Antibody recognition of a bacterial nucleotidyl transferase domain

The surface covered by this antibody Fv was largely helical, with adjoining loop and strand residues, and mixed many acidic side chains with an arginine and several hydrophobic groups. It belonged to a bacterial polymerase nucleotidyl transferase domain-containing protein.

Target sequence: MDVRTVIDGMNRNLKLRFSDYRGVYFFGSRQRGDFQEDSDYDLVFVFDGKPDWRKEDQIRDIVYQHALEYDVIIDGKYYAQDEIEHYRTPFCEIVYKEGKFYGV

Starting design: VH: EVQLVQSGAEVKKPGESLKISCKGSGYTQRLYLAHWVRQAPGQRLEWMGSINTTRGKPAYNQKFKDRFVFSLDTSVSTAYLQISSLKAEDTAVYYCARRIDYRREYWGQGTTVTVSS VL: DIQMTQSPSSVSASVGDRVTITCSASQGNFRLLNWYQQKPGKAPKLLIYHTYSLESGVPSRFSGSGSGTDFTLTISSLQPEDFATYYCQYQRKTITTFGGGTKLEIK

The two are predicted to dock like this:
């Protein structure tokens, strides 16, 4: 399954539901090409503001249904755009510098 | 309300076969991960494997790769567990479970299978 | 393969006692670790998901915690209806692993 196909579907669904959705960073072993066949897709989903827990639950349900549709495992994290772009944590810096962004 | 309803108890002899059904209702999602779990009398829960509704391709625990076949009929929201060449050691309660959303699994009531001479 | 070690295998306690049950996993991911309660003749019932989160309708005396690969279920004040067998469950992709279970008995 082409990673772009998986991501494009999620981007469409998330944008339709959440107007402040901006896109997703793809990183980790699958992005680097050093993955095992059953490796997770490491994804960071980006919003204008960090989703609260209720919104995050809705996002995770959508992502789970999408993962089932494409028969993949998604390890998703959820951040505000400025957290990633301003390196709020060492993880944010890694994602910004090494990840590939797919915008909506 | 989500419900998983399993077929009734089975009493069988060694060498026979059976097919347990697990029908789901109370949800609108077409896609889910269906699991089968076995519990022999007095024993712990054993995960047997799962089947994804999208591809219908099962993933079996290595212990259960023989004689155990998972299948789905999505048109009636029913998962099946078929056991062939039954042995006395197959005596157990068999549970179906489904993960329909990110957080939770729903469980059937269990199907008691007794295999005796 | 995910390996799970649950302890103790049994515990005898009195009503009002604090009880702690532990699971050690070969990998630590709090979003993949759940706790179930099972009473005789019944299907397992979800108590806690994602290490910390109580399922709807579960009393607040149940709590979960985790550090690295070590996870804990705590019952702060044991009630008569809590005598049951408890399982941790680690679920990743299509693979599920259960701990060996902890039988909680009345002293």
């Amino acid at each position: 399954m082409d990673v772009r196909t998986v991501i494009d579907g999620m981007n469409r669904n998330l944008k339709l539901r959440f107007s402040d959705y901006r896109g997703v960073y793809f990183f980790g072993s699958r992005q680097r090409g050093d993955f095992q066949e059953d490796s997770d897709y490491d994804l960071v989903f980006v919003f204008d503001g960090k989703p609260d827990w209720r919104k995050e639950d809705q996002i995770r349900d959508i992502v789970y249904q999408h993962a089932l549709e494409y028969d993949v495992i998604i390890d998703g994290k959820y951040y505000a755009q400025d957290e990633i772009e301003h390196y709020r944590t060492p993880f944010c810096e890694i994602v910004y510098k090494e990840g590939k962004f797919y915008g909506v | 309300e989500v419900q998983l309803v399993q077929s009734g108890a089975e009493v069988k002899k060694p060498g026979e076969s059976l097919k347990i059904s697990c029908k789901g209702s109370g949800y609108t999602q077409r896609l889910y991960l269906a699991h089968w779990v076995r519990q022999a009398p007095g024993q712990r829960l054993e995960w047997m494997g799962s089947i994804n509704t999208t591809r219908g391709k099962p993933a079996y625990n290595q212990k259960f790769k023989d004689r155990f076949v998972f299948s789905l009929d999505t048109s009636v929201s029913t998962a099946y567990l078929q056991i062939s060449s039954l042995k006395a050691e197959d005596t157990a309660v068999y549970y179906c479970a489904r993960r329909i959303d990110y957080r939770r699994e729903y469980w059937g009531q269990g199907t008691t299978v007794t295999v005796s001479s | 393969d995910i390996q799970m070690t649950q302890s103790p295998s049994s515990v005898s306690a009195s009503v009002g006692d604090r009880v702690t049950i532990t699971c050690s996993a070969s990998q630590g991911n709090f979003r993949l670790l759940n706790w179930y309660q099972q009473k005789p003749g019944k299907a397992p019932k979800l108590l806690i998901y994602h290490t910390y989160s109580l399922e709807s309708g579960v009393p607040s005396r149940f709590s979960g915690s985790g550090s690295g690969t070590d996870f804990t279920l705590t019952i702060s004040s044991l009630q008569p209806e809590d005598f049951a067998t408890y399982y941790c469950q680690y679920q990743r992709k299509t693979i599920t692993t259960f701990g060996g279970g902890t039988k909680l008995e009345i002293k």

All structures and outcomes here were predicted, not measured, and real binding may differ. Numbering runs sequentially along each chain, following no antibody scheme. Each design was made from, and compared with, the best so far, called the incumbent.

1. Heavy-chain L31I+N52Q replaced a leucine touching target Q65, L68 and E69 and an asparagine grazing target L68 and D71. Predicted engagement persisted essentially unchanged, and the starting design remained the incumbent. Isoleucine kept the leucine's contacts and glutamine rested on target L68, a gain perhaps offset by heavy-chain T54 releasing target L68 and E69.

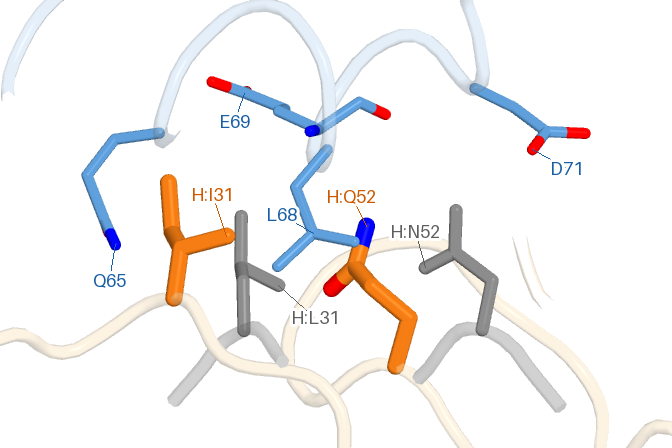
Heavy-chain L31I+N52Q beside target Q65, L68, E69 and D71, with old side chains gray, new ones orange and target residues blue. Each close-up shows one of several predicted models, with close polar atoms joined by dashes; the text goes by what most predictions agree on, which may be fewer bonds.

2. Heavy-chain R55Y + light-chain R31Y removed two arginines, the first salt-bridged to target D71, the second near the like charge of target R60. The pair yielded a binder modelled as roughly equivalent and was set aside. Heavy-chain Y55 lay against target D71 and hydrogen-bonded to the E69 backbone, while light-chain Y31 found no lasting contact. Lost attraction and relieved repulsion may have balanced.

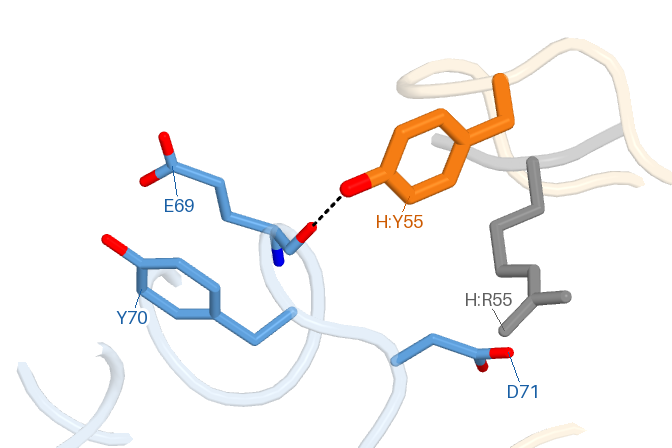
Heavy-chain R55Y beside target E69, Y70 and D71.

3. Heavy-chain D101S + light-chain L32Y changed an aspartate close to target D61 and a leucine without a steady partner. Were the binder to adopt both, the prediction ran, binding would improve, so this design became the incumbent. Serine hydrogen-bonded to target D61, tyrosine to target D40, and heavy-chain N52 to the target's L68 backbone. Removing an acid that faced another acid plausibly helped, although neither swap was tested alone.

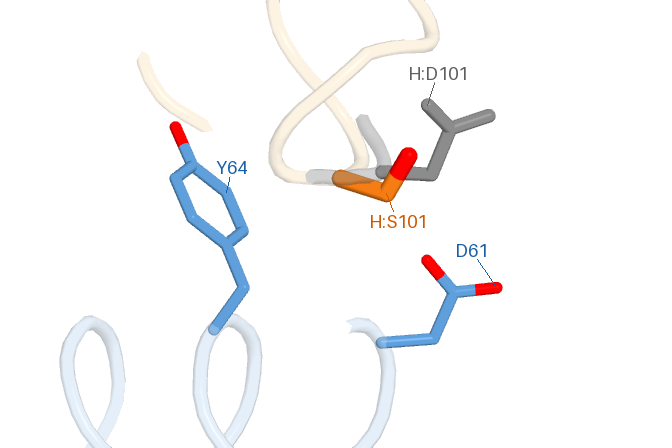
Heavy-chain D101S beside target D61 and Y64.

4. Heavy-chain T54N + light-chain R92P replaced a threonine contacting target L68 and E69 and an arginine contacting target D38, D40 and I73. The computed verdict on binding was neutral, and the incumbent stood. Asparagine hydrogen-bonded to the target's E69 backbone, while proline gave up the salt bridge to target D40. New contact between heavy-chain L33 and target L68 may have compensated.

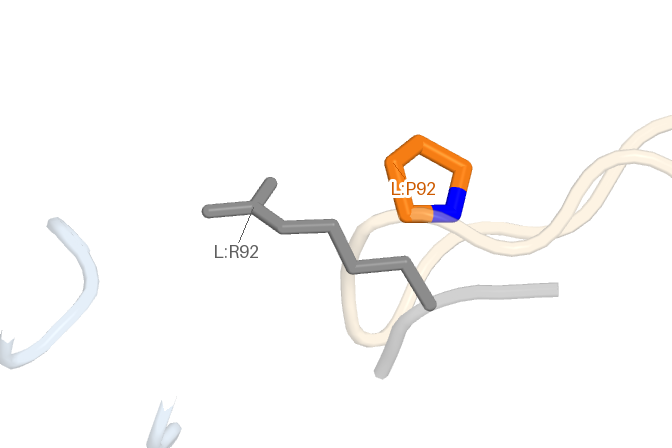
Light-chain R92P, with the old binder laid onto the new pose and no target residue near enough to draw.

5. Heavy-chain Y32R + light-chain R92S changed a tyrosine grazing target L68 and the arginine paired with target D40. This was a far weaker predicted hit than the incumbent and was discarded. The binder could not be placed reliably on the target, so no contacts explained the loss.

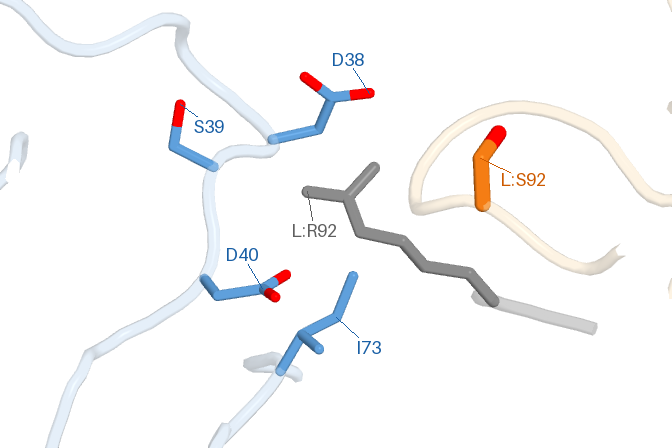
Light-chain R92S, laid onto the earlier design's pose, beside target D38, S39, D40 and I73.

6. Heavy-chain L31E+R99E replaced the leucine on target Q65, L68 and E69 and an arginine lying against target Y64. Modelled engagement waned, and neither swap was kept. Heavy-chain E99 hydrogen-bonded to target Y64, but E31 only brushed the leucine's partners, and heavy-chain R103 lost its salt bridge to target D57. Two added carboxylates probably suited this acidic face poorly.

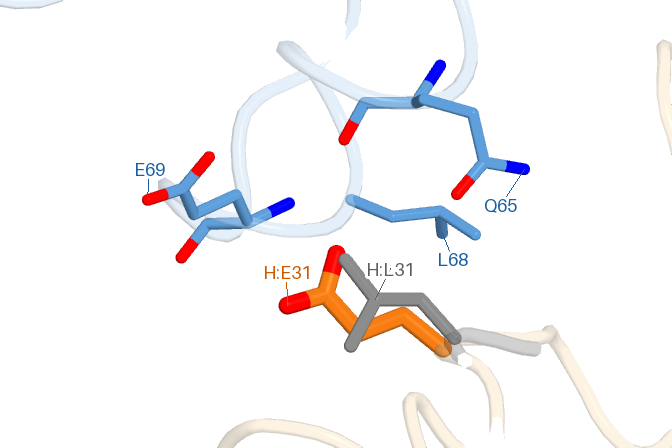
Heavy-chain L31E beside target Q65, L68 and E69.

7. Heavy-chain R99Q+Y102F altered that same arginine on target Y64 and a tyrosine against target R60 and Y64. Together they yielded a tighter predicted binder, the new incumbent. Glutamine added a hydrogen bond to target Y64, and phenylalanine lay across target D57, R60 and D61. Heavy-chain R103 gained target D61, while light-chain Y49 and H50 reached target D57 and R60, suggesting that both chains had settled more snugly.

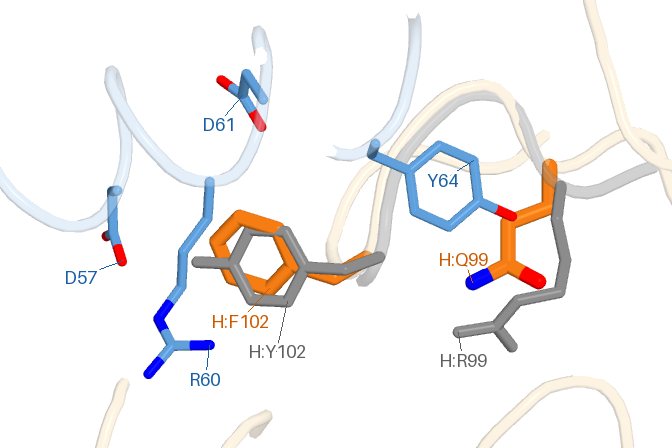
Heavy-chain R99Q+Y102F beside target D57, R60, D61 and Y64.

8. Heavy-chain R55I + light-chain R92N removed arginines that respectively touched target D71 and paired with target D40. Adopting them was expected to cost much of the binding, so the incumbent stayed. Isoleucine still touched target D71, but asparagine had no steady partner, and heavy-chain Q99 lost its hydrogen bond to target Y64. The missing salt bridge seemed an incomplete explanation, since proline had been tolerated at light-chain 92.

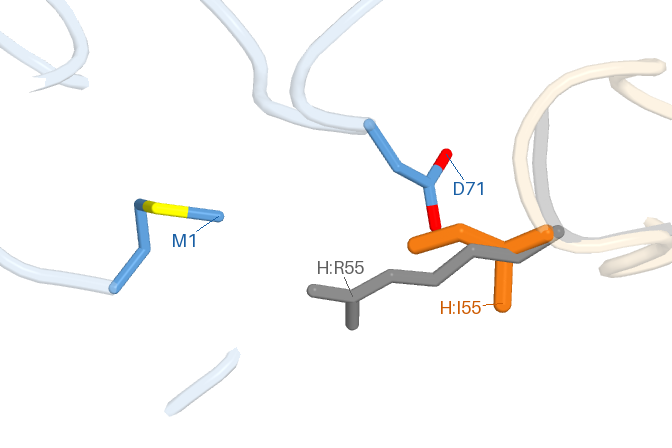
Heavy-chain R55I beside target M1 and D71.

9. Heavy-chain I100P + light-chain F30R replaced an isoleucine whose backbone hydrogen-bonded to target Q65 and a phenylalanine with no lasting contact. The computed call was favorable, and both swaps were carried forward. Proline kept the backbone bond, and arginine skimmed target W53 and E56. Packing grew around target L68 and D71, although hydrogen bonds were lost elsewhere. Proline may have stiffened the loop while arginine complemented the acidic surface.

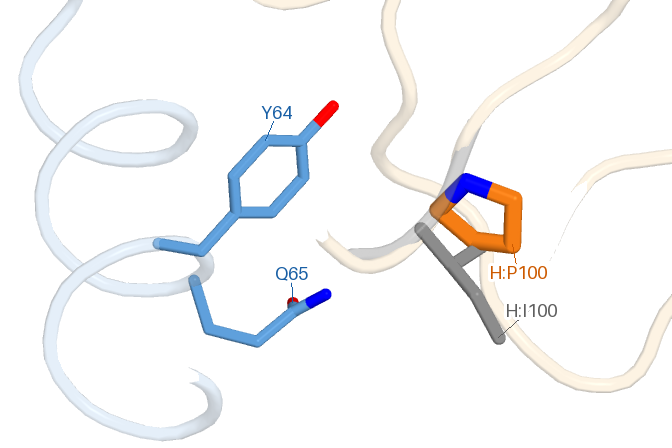
Heavy-chain I100P beside target Y64 and Q65.

10. Heavy-chain N52R + light-chain R92Y changed an asparagine now hydrogen-bonded to target D71 and the L68 backbone, and an arginine now paired with target D75. The design was a much weaker hit in the model and was dropped. The new arginine salt-bridged to target D71 but missed the L68 backbone and apparently displaced heavy-chain R55, while tyrosine merely grazed target D75. Either swap could have been responsible.

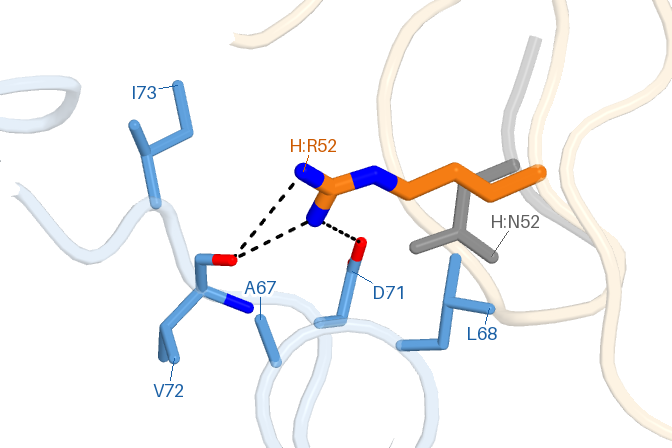
Heavy-chain N52R beside target L68, D71 and V72.

11. Heavy-chain L33K + light-chain R30Y replaced a leucine resting on target L68 and the arginine skimming target W53 and E56. Predicted engagement weakened, leaving the incumbent in place. Lysine scarcely reached target Y64 and L68, and tyrosine held nothing steadily. Trading a hydrophobic contact for a charge probably contributed.

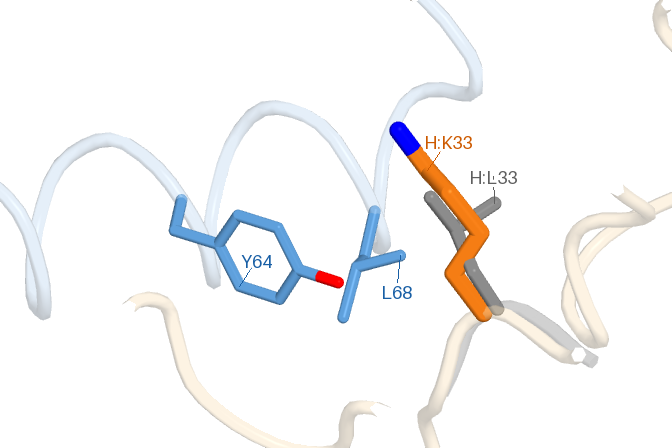
Heavy-chain L33K beside target Y64 and L68.

12. Heavy-chain N52S+S101T altered the asparagine bridging target L68 and D71 and a serine now only brushing target D61 and Y64. They yielded a far looser binder by prediction and were not retained. Both new residues made only glancing contact, and heavy-chain R103 lost its salt bridge to target D57. Serine was probably too short to reproduce the asparagine's hydrogen bonds.

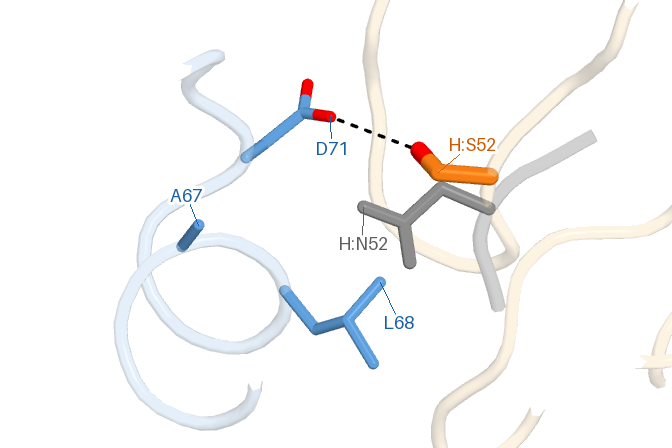
Heavy-chain N52S beside target A67, L68 and D71.

13. Heavy-chain N52R+T54Y replaced two residues that each hydrogen-bonded to the target's L68 backbone. Were the binder to carry both, a large loss of binding was expected, and the incumbent held. Arginine paired with target D71 and tyrosine leaned on target E69, but both bonds to the backbone vanished. Bulky side chains seemed poor substitutes for compact hydrogen-bond donors here.

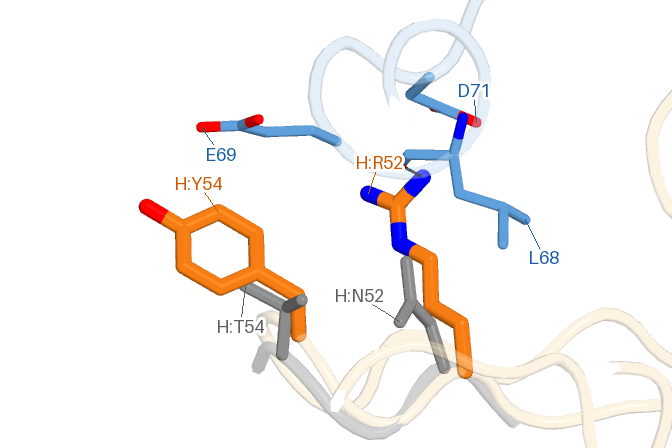
Heavy-chain N52R+T54Y beside target L68, E69 and D71, with the old binder laid onto the new pose.

14. Heavy-chain F102L + light-chain R30G changed the ring covering target D57, R60, D61 and Y64 and the arginine near target W53 and E56. The modelled effect on binding was neutral, so neither swap advanced. Leucine still rested on target R60 and Y64, and glycine grazed target R60. An aromatic ring thus appeared dispensable at heavy-chain 102.

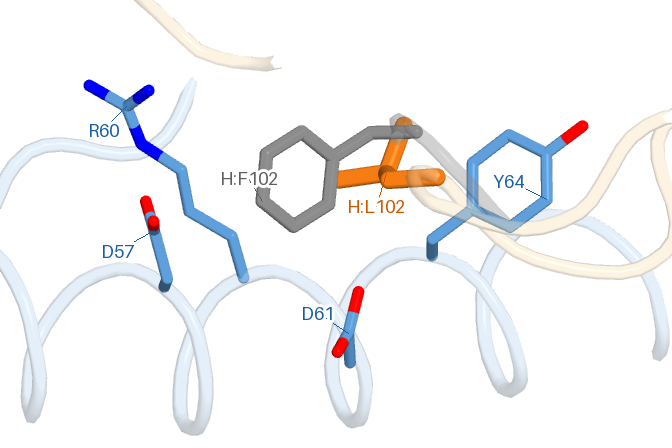
Heavy-chain F102L beside target D57, R60, D61 and Y64.

15. Heavy-chain Q99N+F102Y shortened the glutamine lying on target Y64 and added a hydroxyl to the ring covering target D57, R60, D61 and Y64. This made a far weaker predicted hit, which was rejected. The binder shifted, and asparagine kept a backbone hydrogen bond to target Y64 but no longer rested against it. Tyrosine hydrogen-bonded to target R60 and D61, apparently without making up for the altered fit.

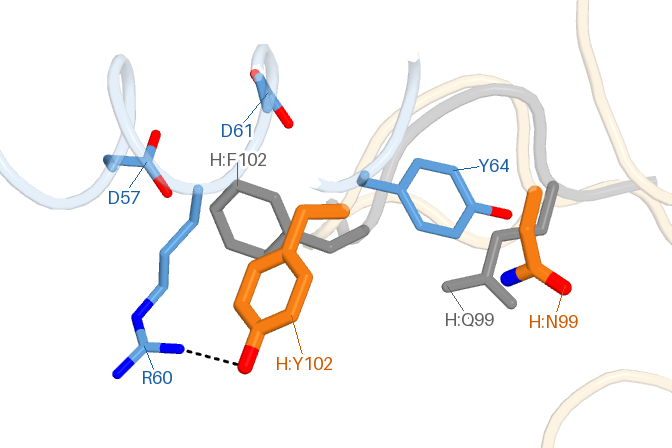
Heavy-chain Q99N+F102Y beside target D57, R60, D61 and Y64.

16. Heavy-chain R55H+R103H replaced arginines salt-bridged, respectively, to target D71 and to target D57 and D61. Computed engagement declined, and the incumbent remained. Heavy-chain H55 still touched target D71, but H103 had no stable partner. Histidine, shorter and mostly uncharged, probably could not satisfy these carboxylates.

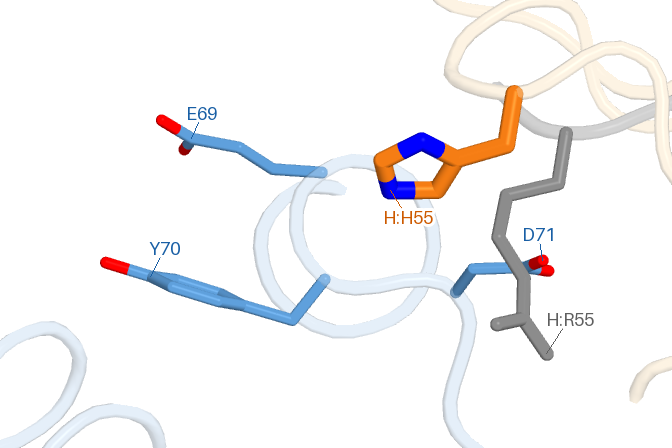
Heavy-chain R55H beside target E69, Y70 and D71.

17. Heavy-chain F102P + light-chain S53R changed the ring on target D57, R60, D61 and Y64 and a serine grazing target W53 and D57. The pair yielded a binder predicted to be tighter, which became the incumbent. Proline retained target R60 and Y64, arginine lay against target W53, and heavy-chain R103 and light-chain Y49 pressed on target D57. A cation against the tryptophan ring and a stiffer loop were both plausible contributors.

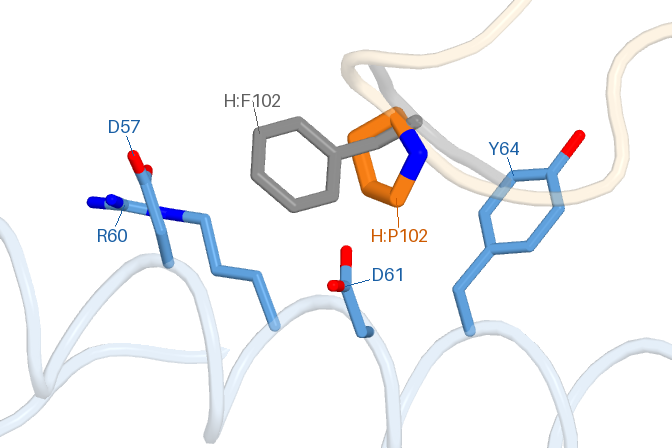
Heavy-chain F102P beside target D57, R60, D61 and Y64.

18. Heavy-chain S101R + light-chain R53N replaced the serine brushing target D61 and Y64 and the arginine on target W53. Taking on both was expected to reduce binding sharply, so the incumbent stood. The new arginine touched target D61 without forming a salt bridge, asparagine left target W53 uncovered, and contacts with target D57 thinned. Crowding in the heavy-chain loop and the lost tryptophan contact may both have mattered.

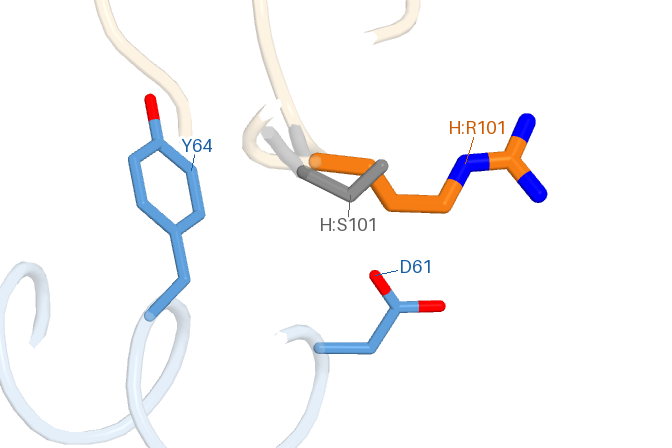
Heavy-chain S101R beside target D61 and Y64.

Design 17 was the best overall, predicted to bind far better than the start, with a confidently modelled interface. It carried heavy-chain R99Q+I100P+D101S+Y102P and light-chain F30R+L32Y+S53R.

Final design: VH: EVQLVQSGAEVKKPGESLKISCKGSGYTQRLYLAHWVRQAPGQRLEWMGSINTTRGKPAYNQKFKDRFVFSLDTSVSTAYLQISSLKAEDTAVYYCARQPSPRREYWGQGTTVTVSS VL: DIQMTQSPSSVSASVGDRVTITCSASQGNRRYLNWYQQKPGKAPKLLIYHTYRLESGVPSRFSGSGSGTDFTLTISSLQPEDFATYYCQYQRKTITTFGGGTKLEIK

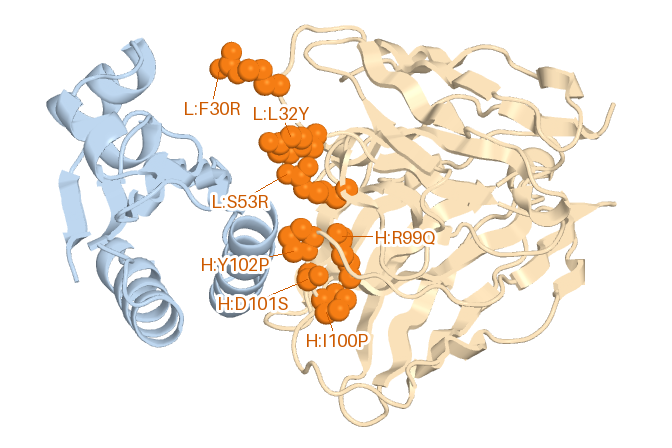
The whole final complex, with the target pale blue, the binder pale orange and side chains that differ from the start as orange spheres.

Because swaps always came in pairs, preferences at single positions remained inferences. Over target R60, D61, Y64 and Q65, the predictions favored a compact heavy-chain loop: glutamine at 99, proline at 100, a small uncharged serine at 101 and a nonpolar residue at 102, followed by R103 facing target D57 and D61. Around target L68, they favored hydrophobic heavy-chain L31 and L33, with N52 and T54 hydrogen-bonding to the target backbone. Light-chain Y49, H50 and R53 extended the interface over target D57, R60 and W53.

The predictions disfavored designs that added acids opposite this acidic face, charged the heavy-chain leucines, enlarged heavy-chain S101, or put arginine or serine at heavy-chain 52. Replacing light-chain R92 accompanied large predicted losses, except with proline. Arginine was no general remedy for an acidic target: it appeared useful only where it left the neighboring packing and hydrogen bonds largely intact.